The starting design is a 78-residue helical minibinder that sits against a DNA-binding ferritin-like protein (Dps family) from Actinomycetes, mainly through its second and third helices.

Target: MAISISDITTKLIGDKKRWRAYKARTASLPTSHRTAVDGIERYLMYTGPSDGDQLMRMLNDLADLFEQSAADATSVRTIVGDDPIAFAEDFKANYGLGSWLSKEQQRLVDAIDEADREQGN

Starting design: SINAAEFIAKQPKEKRKPARLLIISLEKAKAGIKRKGAKKEDIQDALAMALFYLLSIDKKPTGEAYEIEREIKELKAQ

Computed backbone of the complex, before any changes:
């Protein structure tokens, strides 16, 4: 049966509210922190979890970190270090890759492990 | 032009809901662009949601995600 239009509209409204709330948080940061978050956010959107609920959880945790940093008067460089890509990858790793690709990667690993067992190893 | 039903049907089952949401968001953005008196913010929101759902489907977007980003930037510059 077709998915209810009401269910889809409800999901869109909820997703938009979560996104707007997050963007309001980052827009309220001091300029230096907002610039950093915007860059990391884009990186995470293109390389991070495909699942939108996981992505929003991760982005809200990013906002938590930079809000606390601003409140503590901690510089962006202190948080991020000299290797922003390493920072973003370490940050992203805390959430795992709940993506379709990650599941297919695990299926491949499992299939090879099973084949190995079938050969007595 | 893309047939929305065909595009959605081609997606893996777990991607069909984000695919529907992408299509709806793009249609809202297109409608806003054509309608006199539409608020710029409403068009920007629709495009932001389209990007959100597109990246939910295809983690390695090529040109389409960058086109949406460009359209958002152009609206902000108006």
């Amino acid at each position: 049966m077709a998915i209810s239009i009401s269910d889809i509209t409800t999901k869109l409204i909820g997703d938009k509210k979560r996104w707007r709330a997050y963007k309001a948080r980052t827009a309220s940061l001091p300029t230096s922190h907002r610039t950093a978050v915007d860059g990391i956010e884009r990186y995470l959107m293109y390389t991070g979890p495909s699942d939108g609920d996981q992505l929003m959880r991760m982005l809200n945790d990013l906002a938590d970190l930079f809000e606390q940093s601003a409140a503590d008067a901690t510089s962006v460089r202190t948080i991020v270090g000299d290797d922003p890509i390493a920072f973003a990858e370490d940050f992203k790793a805390n959430y795992g890759l709940g993506s379709w690709l990650s599941k297919e990667q695990q299926r491949l690993v499992d299939a090879i492990d099973e084949a190995d067992r079938e050969q007595g190893n | 032009s893309i047939n929305a039903a065909e595009f959605i049907a081609k997606q893996p089952k777990e991607k069909r809901k984000p695919a529907r949401l992408l299509i709806i968001s793009l249609e809202k953005a297109k409608a806003g662009i054509k309608r006199k008196g539409a608020k710029k913010e409403d068009i920007q929101d629709a495009l932001a949601m389209a990007l959100f759902y597109l990246l939910s489907i295809d983690k390695k977007p090529t040109g389409e995600a960058y086109e949406i980003e460009r359209e958002i930037k152009e609206l902000k510059a108006q």

All structures and binding effects here come from computation rather than measurement. Residues belong to the binder unless labelled as the target's.

On helix 2, R20, L21, I24 and K28 cover a largely nonpolar patch formed by target I3, I8, K11 and L12. On helix 3, D45 forms a salt bridge with target R20, M49 lies against target W19 and its neighbours, and Y53 hydrogen-bonds to target D15. F52 rests on target G52, L55 and M56, while the binder's own L55 meets target M45 and Y46. S56 and the loop residue K59 hydrogen-bond to target backbone. Each variant is compared with its parent, the best design so far.

Against the target, the K17Y/L55T variant is predicted to perform far worse than the parent. K17 on helix 2 only grazes target K11 in the parent, whereas L55 lies against target M45 and Y46. A shorter, polar threonine plausibly gives up that packing, but the variant cannot be placed reliably, so its contacts are unknown.

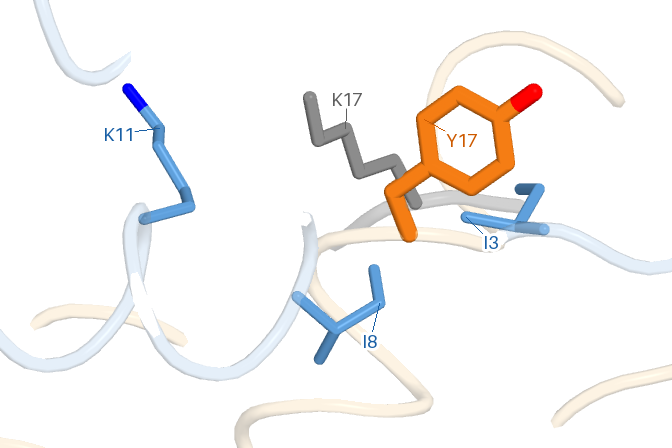
K17Y laid onto the parent's pose near target I3, I8 and K11, with the old side chain gray, the new one orange and target residues blue. Dashes in these pictures mark polar contacts in a single prediction; a bond that most other predictions lack is treated as absent in the text.

The pair A48D/S56Q pushes predicted binding sharply upward. A48 hardly reaches target W19, but aspartate packs against it and forms a hydrogen bond, a natural pairing for the indole NH. Q56 trades serine's bond to the backbone of target S50 for packing on target S50 and G52. Either mutation could supply the gain, and both carry forward.

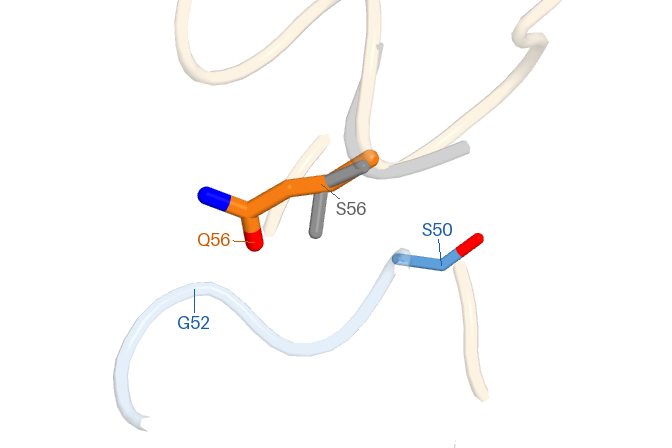
S56Q beside target S50 and G52.

Compared with the parent, the binder carrying K73E shows a gain in predicted affinity. On helix 4, K73 hydrogen-bonds to target Y46 but puts a positive charge near target R42. Glutamate turns that likely repulsion into a salt bridge. E69 also settles against target Y46, and F52 against target D15. This variant becomes the parent.

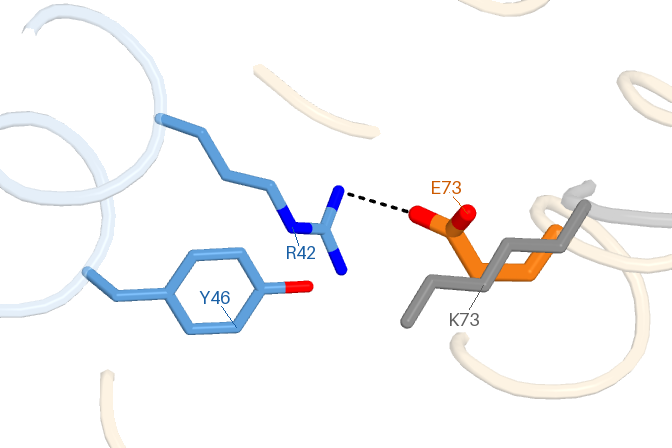
K73E with target R42 and Y46.

The F52M/Q56L variant is expected to bind about as well as the parent. Methionine keeps target L55 and adds target M45, but lets go of target D15, G52 and M56. L56 touches target S50 as well as G52. These exchanges may roughly balance, and the parent stays.

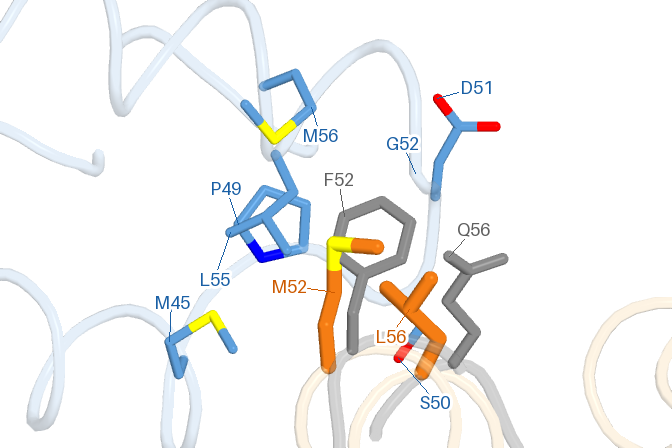
F52M and Q56L among target M45, S50, G52, L55 and M56.

Carrying R20K, the binder is predicted to be no different from the parent. Both side chains lie against target I8, which suggests that their shared hydrocarbon stem is enough for this contact. The mutation is not kept.

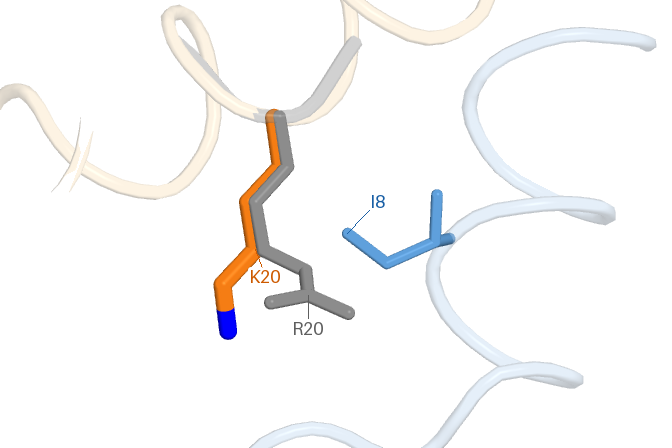
R20K next to target I8.

K28R/D45R is computed to be far looser than the parent, with no dependable placement on the target. In the parent, K28 only brushes target L12, while D45 pairs with target R20. Arginine at 45 would set two positive charges face to face, a likely cause, although this variant does not separate the mutations.

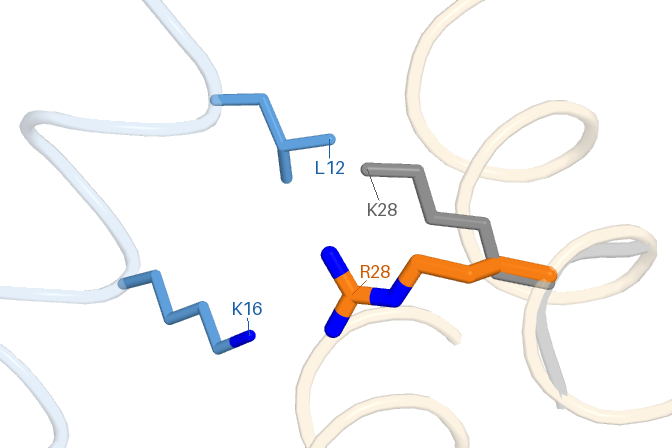
K28R laid onto the parent's pose, with target L12 and K16.

Against the target, L21A/M49L is modelled as performing worse than the parent. L21 spans target I8, K11 and L12, but alanine reaches only the last of these. L49 retains methionine's contacts with target D15, K16 and W19. The lost coverage at position 21 is therefore the likelier explanation, and the pair is dropped.

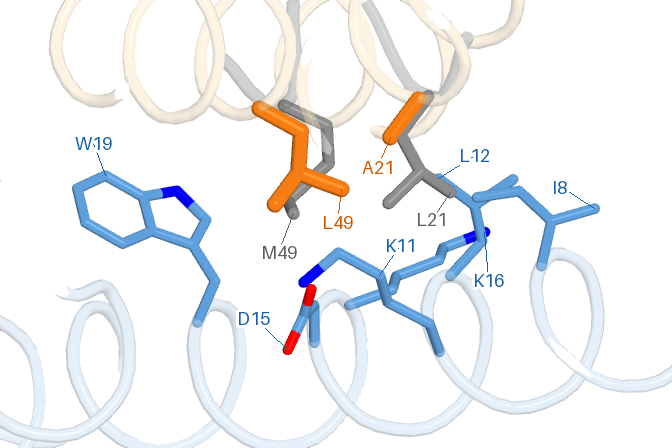
L21A and M49L along target I8, K11, L12, D15, K16 and W19.

F52M/E69M leaves predicted binding essentially where it is. M52 touches target W19 and L55 in place of the ring's broader footprint. On helix 4, M69 loses glutamate's hydrogen bond and most of its packing with target Y46. However, E73 now bonds to that tyrosine and L51 leans on it, perhaps compensating. The parent is unchanged.

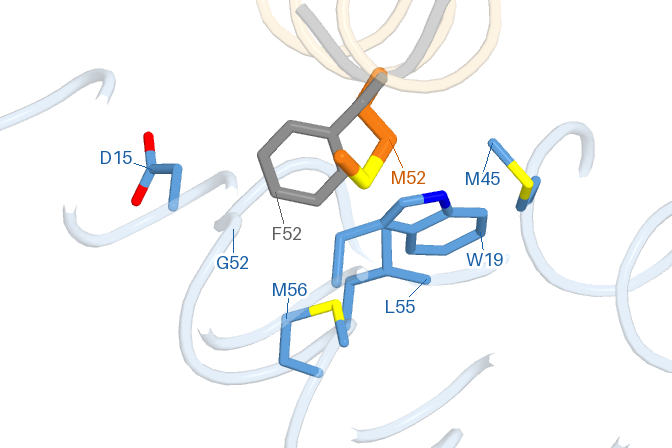
F52M with target D15, W19, M45, G52, L55 and M56.

Compared with the parent, D48N/L55H shows a large loss of predicted affinity, and no trustworthy bound arrangement emerges. Asparagine could in principle keep aspartate's hydrogen bond to target W19. Histidine puts a polar ring where leucine meets target M45 and Y46, which seems the more disruptive change.

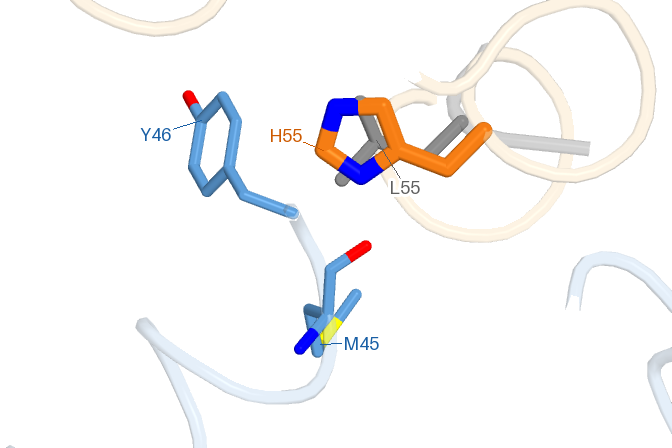
L55H near target M45 and Y46.

The R20M/K59M variant is predicted to bind worse. M20 keeps target I8 and adds target I3. K59 hydrogen-bonds to the backbone of target M45 and P49 and lies along target Y46 and S50, whereas M59 holds no lasting contact. Methionine cannot donate those bonds, which probably outweighs any added packing.

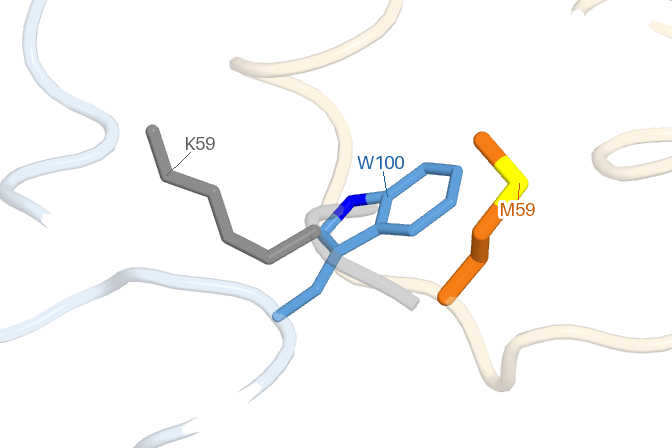
K59M with the parent laid onto the variant's pose, showing target W100.

Carrying D45Q/E69V, the design is expected to be a much weaker binder than the parent, and its position on the target is uncertain. Neutral glutamine cannot reproduce the salt bridge to target R20, and valine's side chain cannot hydrogen-bond to target Y46. Both losses may contribute.

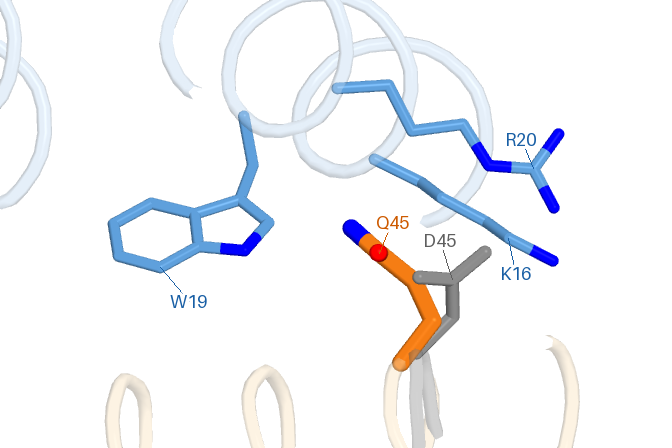
D45Q laid onto the parent's pose, facing target K16, W19 and R20.

A46N/M49L is computed to be tighter than the parent. On helix 3, A46 has no stable partner, but asparagine reaches far enough to hydrogen-bond to target K16, and D42 gains a salt bridge to the same lysine. L49 again preserves the packing on target D15, K16 and W19, while F52 shifts from target D15 to target M45. The new polar contacts plausibly explain the gain, and both mutations carry forward.

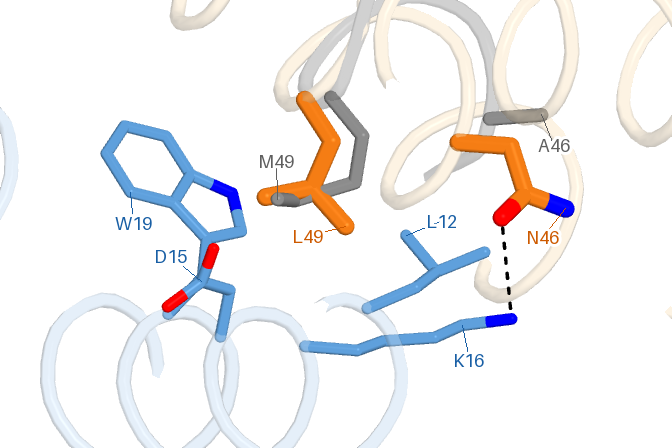
A46N and M49L with target L12, D15, K16 and W19.

Against the target, K28R/F52M is predicted to perform on par with the parent and is not kept. R28 rests on target L12 just as lysine does, which points further toward D45R as the cause of the earlier loss. M52 keeps target L55 but loses target M45, G52 and M56. The contacts do not explain why this costs so little.

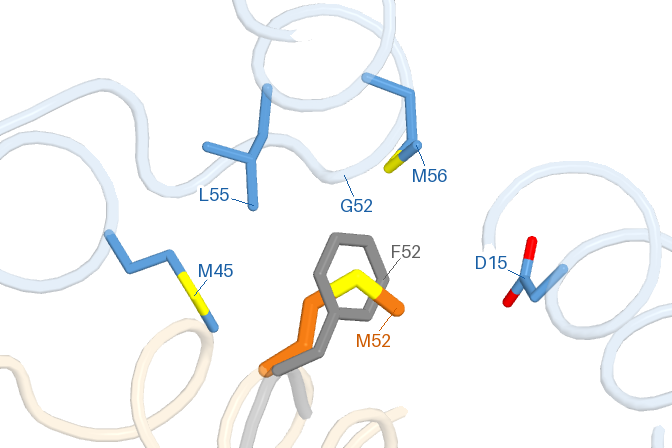
F52M beside target D15, M45, G52, L55 and M56.

L55K pushes predicted binding sharply downward. Leucine's packing on target M45 and Y46 disappears, and lysine finds no steady replacement. Target Y46 also loses its packing with K59 and its hydrogen bond with E69. This single mutation isolates position 55, and suggests that a charged group suits the nonpolar patch poorly and unsettles the surrounding contacts.

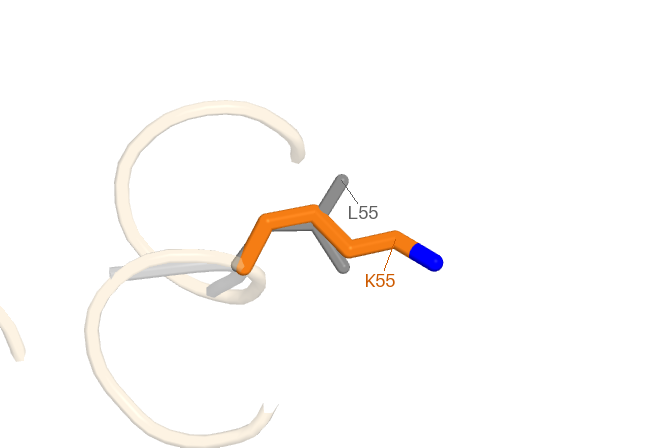
L55K with the parent laid onto the variant's pose and no target residue near enough to draw.

Compared with the parent, R20I/Y53H shows a large loss of computed affinity. I20 adds target I3 to the existing contact with target I8. H53 keeps tyrosine's hydrogen bond to target D15 but no longer covers target L12. The larger ring may matter, although losing the positive charge at position 20 could also contribute.

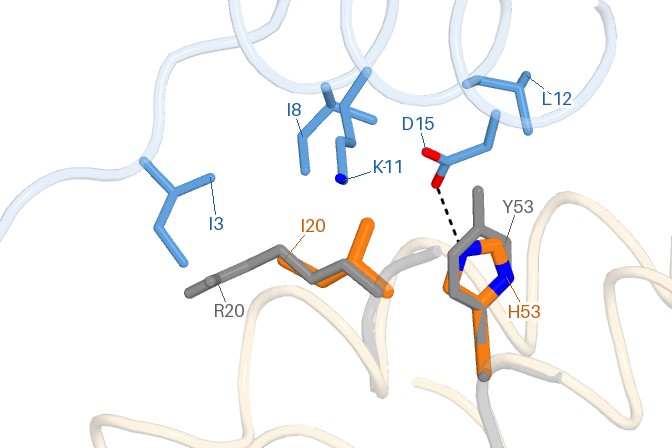
R20I and Y53H with target I3, I8, K11, L12 and D15.

The D45S/K59M variant is expected to bind worse. Serine still touches target R20, but through a hydrogen bond in place of the salt bridge. M59 again has no settled partner, giving up lysine's bonds to the backbone of target M45, G48 and P49. Either change could account for the decline, and the parent stays.

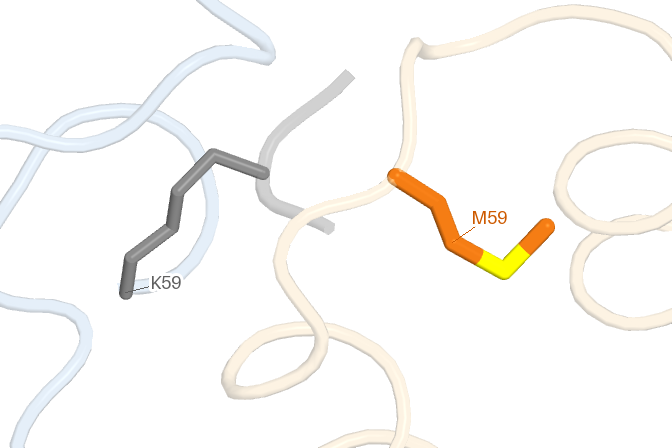
K59M with the parent laid onto the variant's pose and no target residue within drawing range.

Carrying I24K/Q56L, the design is predicted to be a stronger binder than the parent. I24 lies on target I8, whereas K24 lies on target L12, presumably through its hydrocarbon stem, and S25 joins it there. L56 adds target S50 to glutamine's contact with target G52. Q56L also appears in an earlier neutral pair, so its share of the gain is unclear. Both mutations are kept.

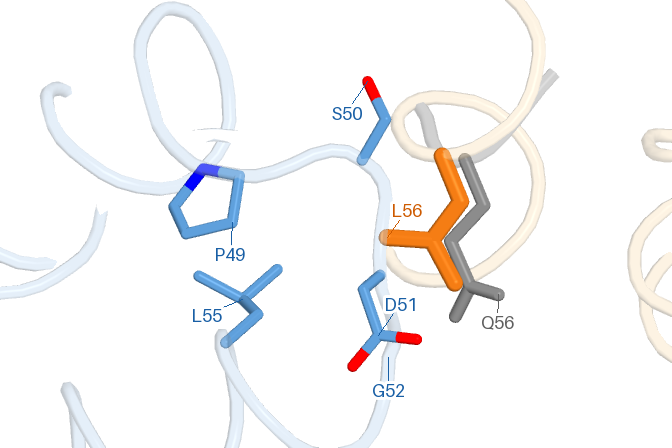
Q56L beside target P49, S50, D51, G52 and L55.

This last variant is the best overall. It carries I24K, A46N, A48D, M49L, S56L and K73E, is predicted to bind far better than the starting design, and has a confidently modelled interface.

Final design: SINAAEFIAKQPKEKRKPARLLIKSLEKAKAGIKRKGAKKEDIQDNLDLALFYLLLIDKKPTGEAYEIEREIEELKAQ

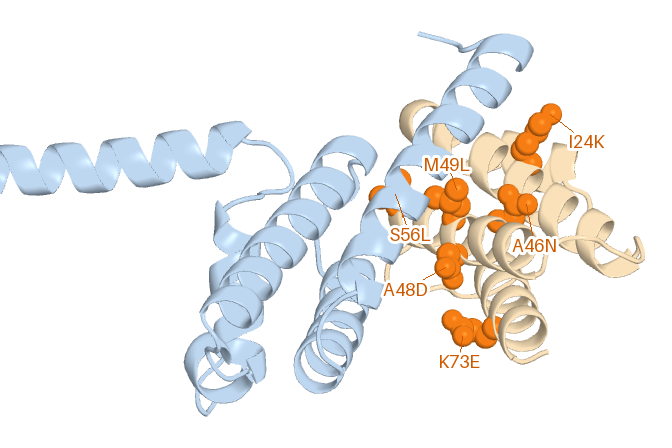
The whole final complex, with the target pale blue, the binder pale orange and side chains that differ from the start as orange spheres.

For this target, the predictions favor nonpolar packing bordered by matched polar groups. The clearest preference is for leucine at binder position 55, against target M45 and Y46. L21 and Y53 also appear important around target L12. Other sites are more forgiving: position 49 accepts leucine or methionine, 52 phenylalanine or methionine, 56 leucine or glutamine, and 20 and 28 lysine or arginine. K24 fits alongside L56.

Among the polar contacts, the predictions favor acidic D42, D45 and E73 facing target K16, R20 and R42, with N46 bonding to target K16, D48 to target W19 and K59 to the target's backbone. They disfavor polar or charged residues at 55 and positive charges opposite the target's arginines. On the evidence of paired mutations, they also argue against shrinking positions 21 or 53, or giving up the acid at 45 or the lysine at 59.